Nanobody design against threonylcarbamoyl-AMP synthase

Target, threonylcarbamoyl-AMP synthase from Gammaproteobacteria: MIYLSSMHVETAVSTLKQGGILAYPTEAVWGLGCDPFNQQAVLKLLALKQRPMAKGLILIAANVEQVEPYLQLLSSQERERVIETWQNSKQPTTWVVPVNPDFPQWVRGEHLSVAIRVSAHPPVQAVCSAFGGAIISTSANITGQPTALTAEQIVTIFADGIDYILPASLGGQKNPSQIRDARTGAVLRPS

Starting nanobody (VHH): QVQLQESGGGLVQAGGSLRLSCAASGSNYYILFEGWYRQAPGKEREFVATIFRLGGTKYADSVKGRFTISRDNAKNTVYLQMNSLKPEDTAVYYCAVEVLILTPGDEVDTYWGQGTQVTVSS

The site on the target comprised the N-terminus, the helix from Leu4 to Gln18, a helical stretch from Ala151 to Val155 and the loop from Ile162 to Ser169. In the starting design, CDR2 lay along the first helix, CDR1 met the loop and Met7, and CDR3 reached Ile2, His8 and the second helix. Both chains are numbered sequentially, so nanobody positions follow no antibody scheme.

All structures were computer models, and all effects on binding were predicted from them rather than measured. Each round made substitutions in the best nanobody so far, called the parent, and was compared with it.

Round 1. F52I in CDR2 and D106L in CDR3 were together predicted to strengthen binding. Ile52 kept the contacts that Phe52 had made with the target's Thr11 and Ser14. Asp106 had rested against target Thr150 and Ala151 and hydrogen-bonded to the backbone of Ala151 and Glu152, whereas Leu106 settled against Ile2, Pro167 and Ala168. This nonpolar patch plausibly suited leucine, although neither substitution was tested alone. Elsewhere, the binder's Phe47 and Thr50 left target Met7, and its Arg53 lost a hydrogen bond to the backbone of Asp163. The variant became the parent.

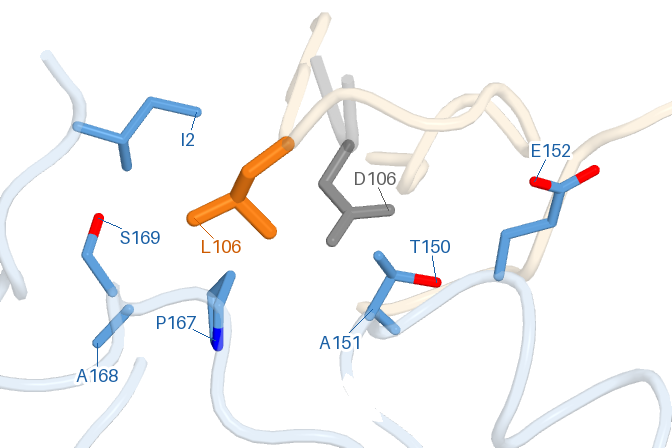
D106L near target Ile2, Ala151, Glu152, Pro167 and Ala168, with the old side chain in gray, the new one in orange and target residues in blue. The close-ups each come from a single predicted structure, whose polar contacts are dashed; a bond that most other predictions lack is treated as absent in the text.

Round 2. With Y30S in CDR1, K58G in CDR2 and E107L in CDR3, computed binding fell sharply. The complex could not be modelled reliably, so the new contacts were unknown. In the parent, Tyr30 had leaned on the target's Val155 and Ile165 and hydrogen-bonded to the backbone of Ile162 and Tyr164. Lys58 had formed a salt bridge with target Glu10, while Glu107 only grazed Ile2. Removing the ring or the positive charge could have been responsible. The parent was kept.

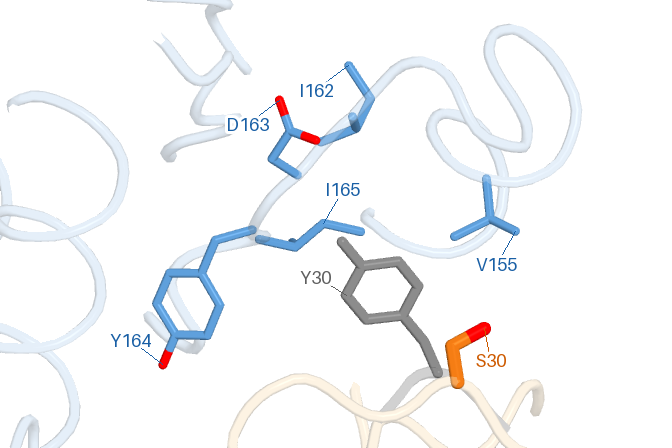
Y30S with target Val155, Ile162, Tyr164 and Ile165.

Round 3. Y30F alone, in CDR1, improved the modelled interface. Phe30 lay against the target's Tyr164 and Ile165, without the backbone hydrogen bonds or the Val155 contact of Tyr30. The binder's Leu106 also slipped away from target Pro167. The hydroxyl was evidently dispensable, perhaps because its hydrogen bonds did not repay the cost of taking it out of water. Phe30 was carried forward.

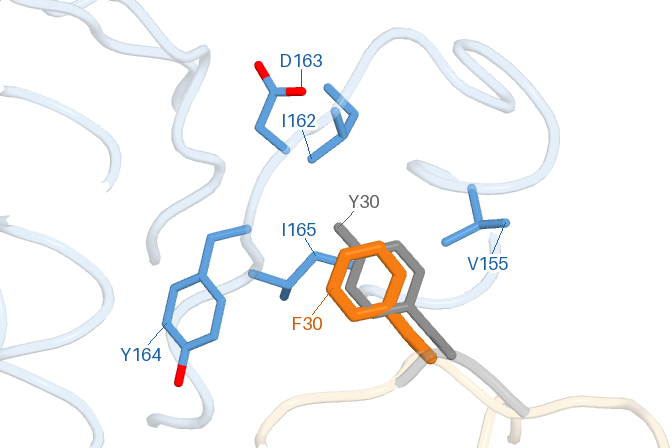
Y30F among target Val155, Ile162, Tyr164 and Ile165.

Round 4. The combination of G56A in CDR2 with T103G and D109E in CDR3 was predicted to be advantageous. Gly56 had hardly reached the target's Gln18, and the added methyl group of Ala56 gave it a proper contact there. Thr103 had brushed target Glu152, and Gly103 remained peripheral, near Thr150 and Glu152. Neither acid at position 109 engaged the target consistently. Ala56 offered the most visible explanation, but its effect was not isolated. All three substitutions entered the parent.

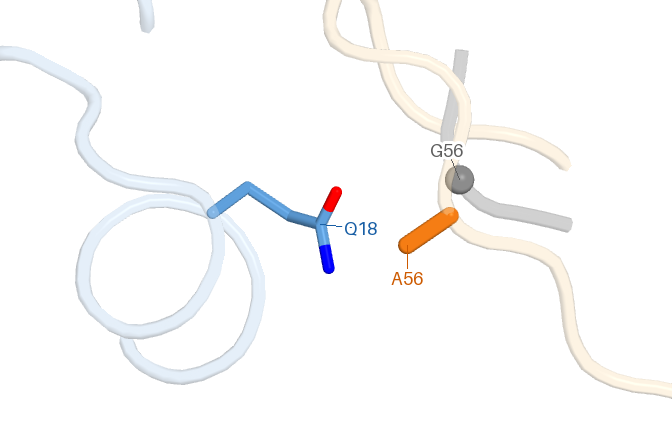
G56A beside target Gln18.

Round 5. L32K in CDR1, with I52L and K58R in CDR2, was predicted to weaken binding greatly. No dependable model of the complex emerged. Leu32 had nestled against the target's Tyr164 and Pro167, with a backbone hydrogen bond to Tyr164. Ile52 had covered target Thr11 and Ser14, and Lys58 had paired with Glu10. Putting a charge into the nonpolar environment of Leu32 was the most drastic change chemically, though the two conservative substitutions could also have contributed. None was retained.

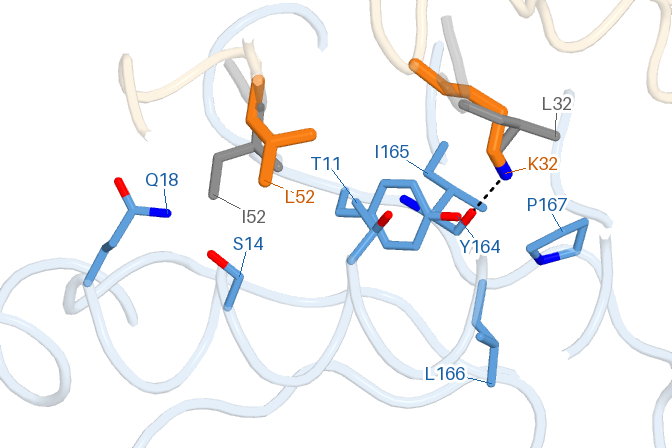
L32K and I52L with target Thr11, Ser14, Tyr164 and Pro167.

Round 6. After L54F in CDR2 and L100Y in CDR3, the modelled interface deteriorated markedly. Phe54 kept the contacts of Leu54 with the target's Gln18 and Asp163 and added Gly20. Tyr100 reached target Ala151 and Pro167 as well as Ile165, the partner of Leu100. The binder also gained a salt bridge from Arg53 to target Asp160 and a contact from Val108 to Pro167. However, its Ile52, Arg53 and Ala56 lost their packing against Ser14, Asp163 and Gln18, respectively. The larger rings may have gained contacts at the price of unseating CDR2. The parent stayed.

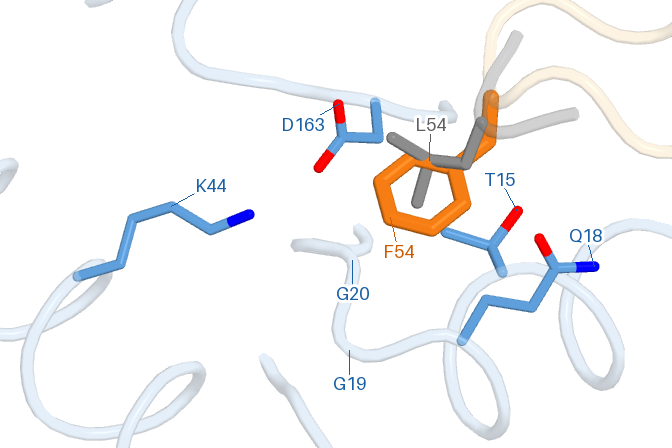
L54F near target Thr15, Gln18, Gly20 and Asp163.

Round 7. On its own, L54Y in CDR2 was predicted to be severely damaging. Tyr54 touched and hydrogen-bonded to the target's Asp163 but gave up the Gln18 contact of Leu54. Once more, binder Ile52 separated from target Ser14, and Ala56 from Gln18. This suggested that a ring at position 54 fitted poorly enough to disturb its neighbours, and that a new hydrogen bond could not compensate. Leu54 was kept.

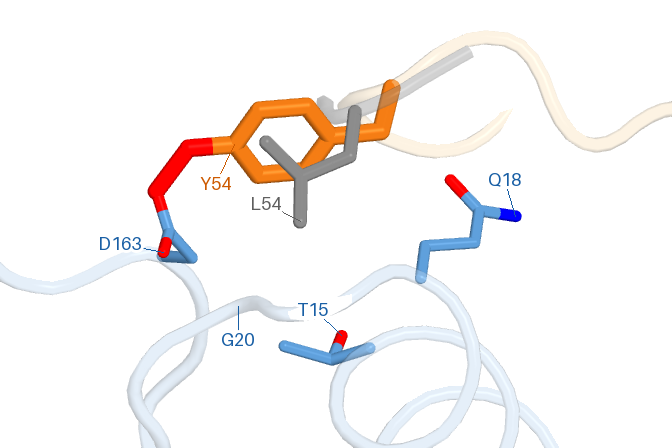
L54Y with target Thr15, Gln18, Gly20 and Asp163.

Round 8. F33Y in CDR1, L54F in CDR2 and L102I in CDR3 sent computed binding down steeply. Tyr33 met the target's Met7 as Phe33 had, and Ile102 preserved the contacts of Leu102 with Glu152 and Val155. Phe54 again added target Gly20 to Gln18 and Asp163, while binder Ile52 and Ala56 again lost Ser14 and Gln18. The recurring pattern made L54F the likeliest cause. The variant was dropped.

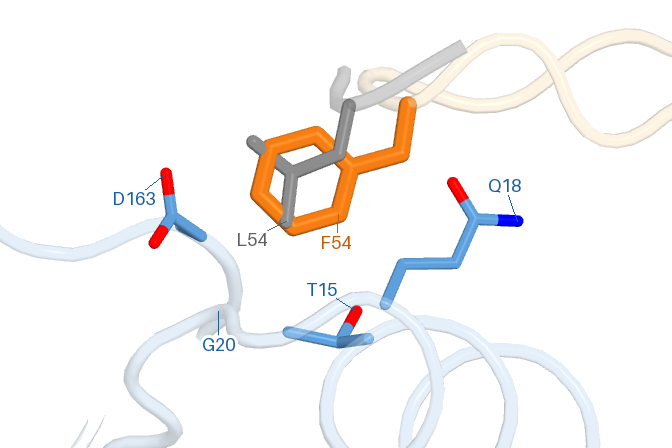
L54F alongside target Gln18, Gly20 and Asp163.

Round 9. Much weaker binding was predicted for F33Y in CDR1, K58D in CDR2 and L102R in CDR3. Tyr33 stayed on the target's Met7. Asp58 made no consistent contact, and its negative charge would be expected to repel target Glu10, the former partner of Lys58. Arg102 held on to target Val155 and hydrogen-bonded to Thr156 but lost the Glu152 contact of Leu102. A salt bridge appeared between binder Arg53 and target Asp160. The charge reversal at position 58 was a plausible cause, though Arg102 could not be excluded. The parent was unchanged.

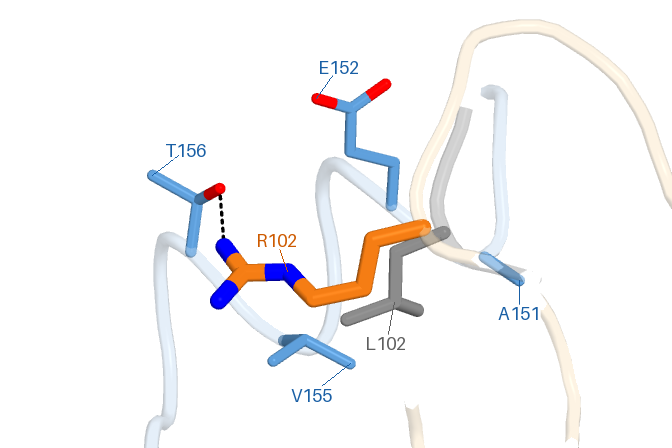
L102R near target Glu152, Val155 and Thr156.

Round 10. L100S and V108T, both in CDR3, made the modelled interface far worse. Leu100 had rested on the target's Ile165, whereas the short, polar Ser100 found no stable partner. Val108 had contacted target Ile2, but Thr108 only skimmed Pro167. New contacts from binder Phe33 and Tyr37 to target Leu4 did not make up the difference. Both substitutions put hydroxyls where nonpolar groups had met, probably sacrificing hydrophobic burial. Neither was adopted.

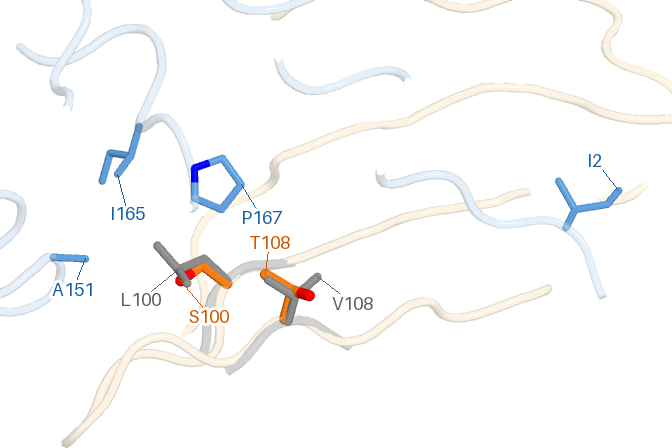
V108T and L100S with target Ile2, Ala151, Ile165 and Pro167.

Round 11. L100M in CDR3 was predicted to be tolerated, with no clear gain or loss. Met100 kept the contact of Leu100 with the target's Ile165 and extended to Ala151 and Pro167. A flexible hydrophobic chain apparently served as well as leucine, but the wider reach brought no benefit. Leu100 remained in the parent.

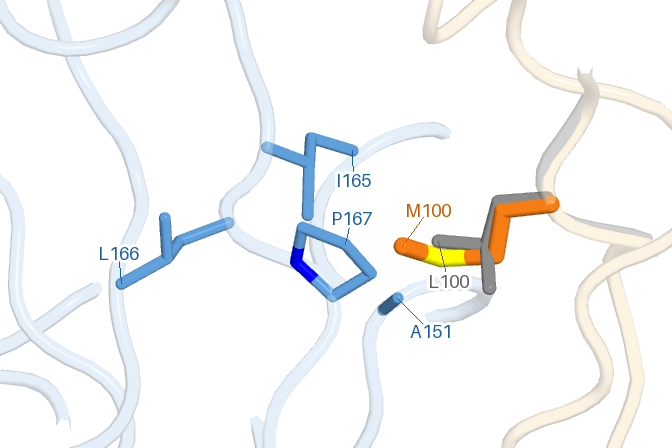
L100M among target Ala151, Ile165 and Pro167.

Round 12. F33Y alone, in CDR1, left computed binding about the same. Either ring lay against the target's Met7, and the added hydroxyl found no partner on the target. Binder Val108 gained a contact with target Pro167. The result suggested that the other substitutions had caused the losses in rounds 8 and 9. The parent was retained.

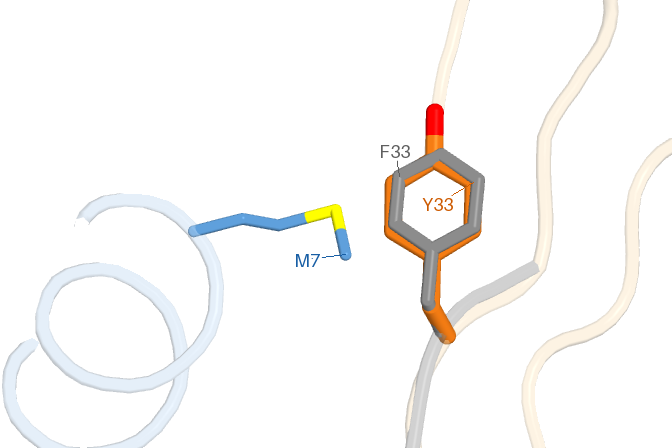
F33Y beside target Met7.

Round 13. L54D in CDR2 with L102F in CDR3 was predicted to weaken binding substantially. Phe102 contacted the target's Glu152 and Val155 just as Leu102 had. Asp54 made only glancing contact with target Ser14, Thr15 and Gln18, and no longer met Asp163, whose like charge may have repelled it. Binder Ile52 and Ala56 lost target Ser14 and Gln18, as with the rings at position 54. Since larger and smaller replacements shared this pattern, CDR2 seemed to depend on the shape and nonpolar character of leucine, although an effect of Phe102 remained possible. The pair was discarded.

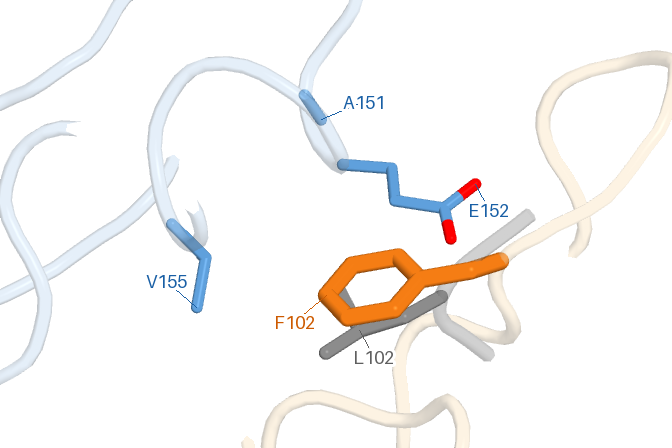
L102F with target Ala151, Glu152 and Val155.

Round 14. With F33L in CDR1, computed binding went up. Leu33 kept the contact of Phe33 with the target's Met7 and also engaged Leu4. Binder Val108 picked up target Pro167, but that had happened in round 12 without benefit. The likelier explanation was that a branched aliphatic chain fitted against Leu4 and Met7 better than either flat ring. This variant became the parent.

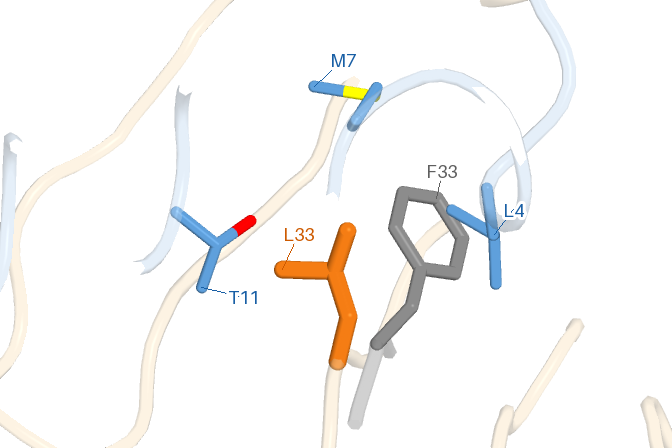
F33L near target Leu4, Met7 and Thr11.

Round 15. T110V in CDR3 made no appreciable difference to the modelled interface. Threonine and valine are similar in shape, and each only brushed the target's Leu4. Exchanging a hydroxyl for a methyl group probably mattered little at this edge of the site. Thr110 stayed.

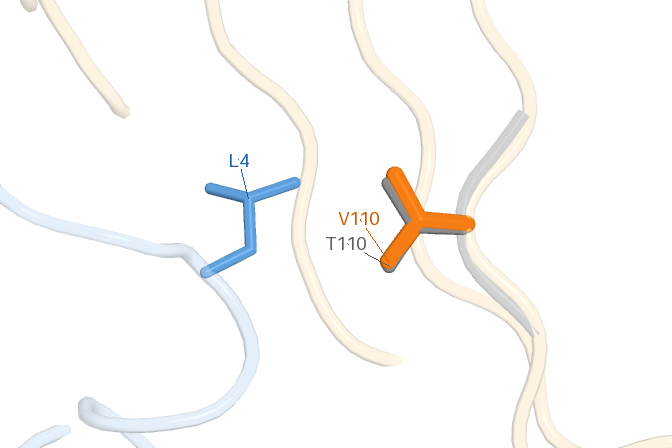
T110V beside target Leu4.

Round 16. L33Y in CDR1, with E98D and L106D in CDR3, was predicted to be damaging. Tyr33 kept the target's Met7 but lost the Leu4 contact of Leu33. Asp98, shorter than Glu98, still hydrogen-bonded to target His8 but no longer packed with His8 or Leu4. Leu106 had lain against target Trp30, Pro167 and Ala168, whereas Asp106 only grazed Ile2, Ala151 and Ala168. Binder Leu54 and Leu102 gained contacts with target Thr15 and Ala151, respectively. All three substitutions reduced packing against nonpolar residues, so each may have contributed. The parent was kept.

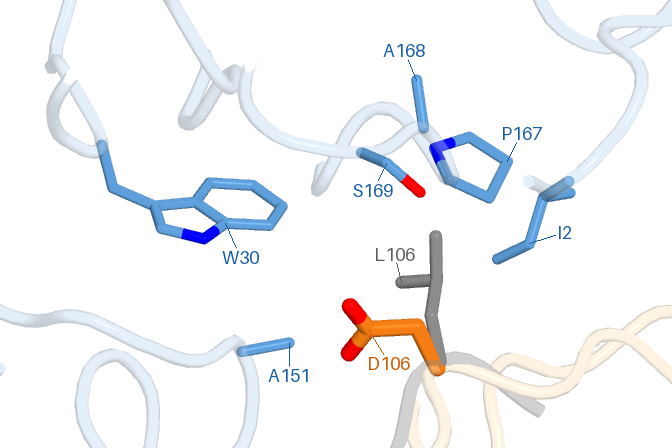
L106D with target Ile2, Trp30, Ala151, Pro167 and Ala168.

The best design overall came from round 14 and carried Y30F, F33L, F52I, G56A, T103G, D106L and D109E. It was predicted to bind far more strongly than the starting nanobody, and its interface was modelled with confidence.

Final nanobody: QVQLQESGGGLVQAGGSLRLSCAASGSNYFILLEGWYRQAPGKEREFVATIIRLGATKYADSVKGRFTISRDNAKNTVYLQMNSLKPEDTAVYYCAVEVLILGPGLEVETYWGQGTQVTVSS

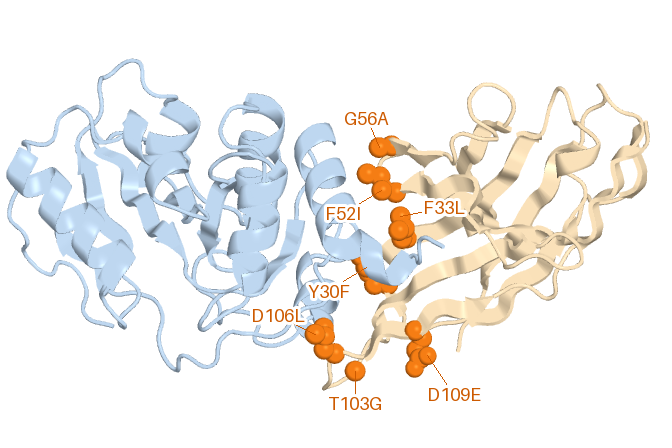
The final complex, with the target in pale blue, the binder in pale orange and the side chains that differ from the start as orange spheres.

Against this target, the predictions favored well-fitting nonpolar side chains. Single substitutions gave the clearest evidence. Binder position 30 preferred phenylalanine to tyrosine against target Tyr164 and Ile165, and position 33 preferred leucine to either ring against Leu4 and Met7. Position 100 accepted leucine or methionine on target Ile165. Position 54 did best with leucine against target Gln18 and Asp163, and every variant replacing it fared much worse.

Evidence for the other positions came from combined substitutions or contacts alone. On the target's first helix, the favored design placed Ile52 at Thr11 and Ser14, Ala56 at Gln18, Lys58 opposite Glu10, and Glu98 at Leu4 and His8. The binder's Leu32, Leu106 and Val108 gathered around target Pro167, its Leu102 covered Glu152 and Val155, and its framework residues Tyr37, Arg45 and Phe47 held the target's N-terminus.

The predictions argued against a ring or an acid at binder position 54 and, less certainly, against replacing Lys58 or putting small polar or charged side chains at positions 30, 32, 100, 106 and 108. Extra contacts and hydrogen bonds were not enough to improve predicted binding when they came at the expense of neighbouring packing.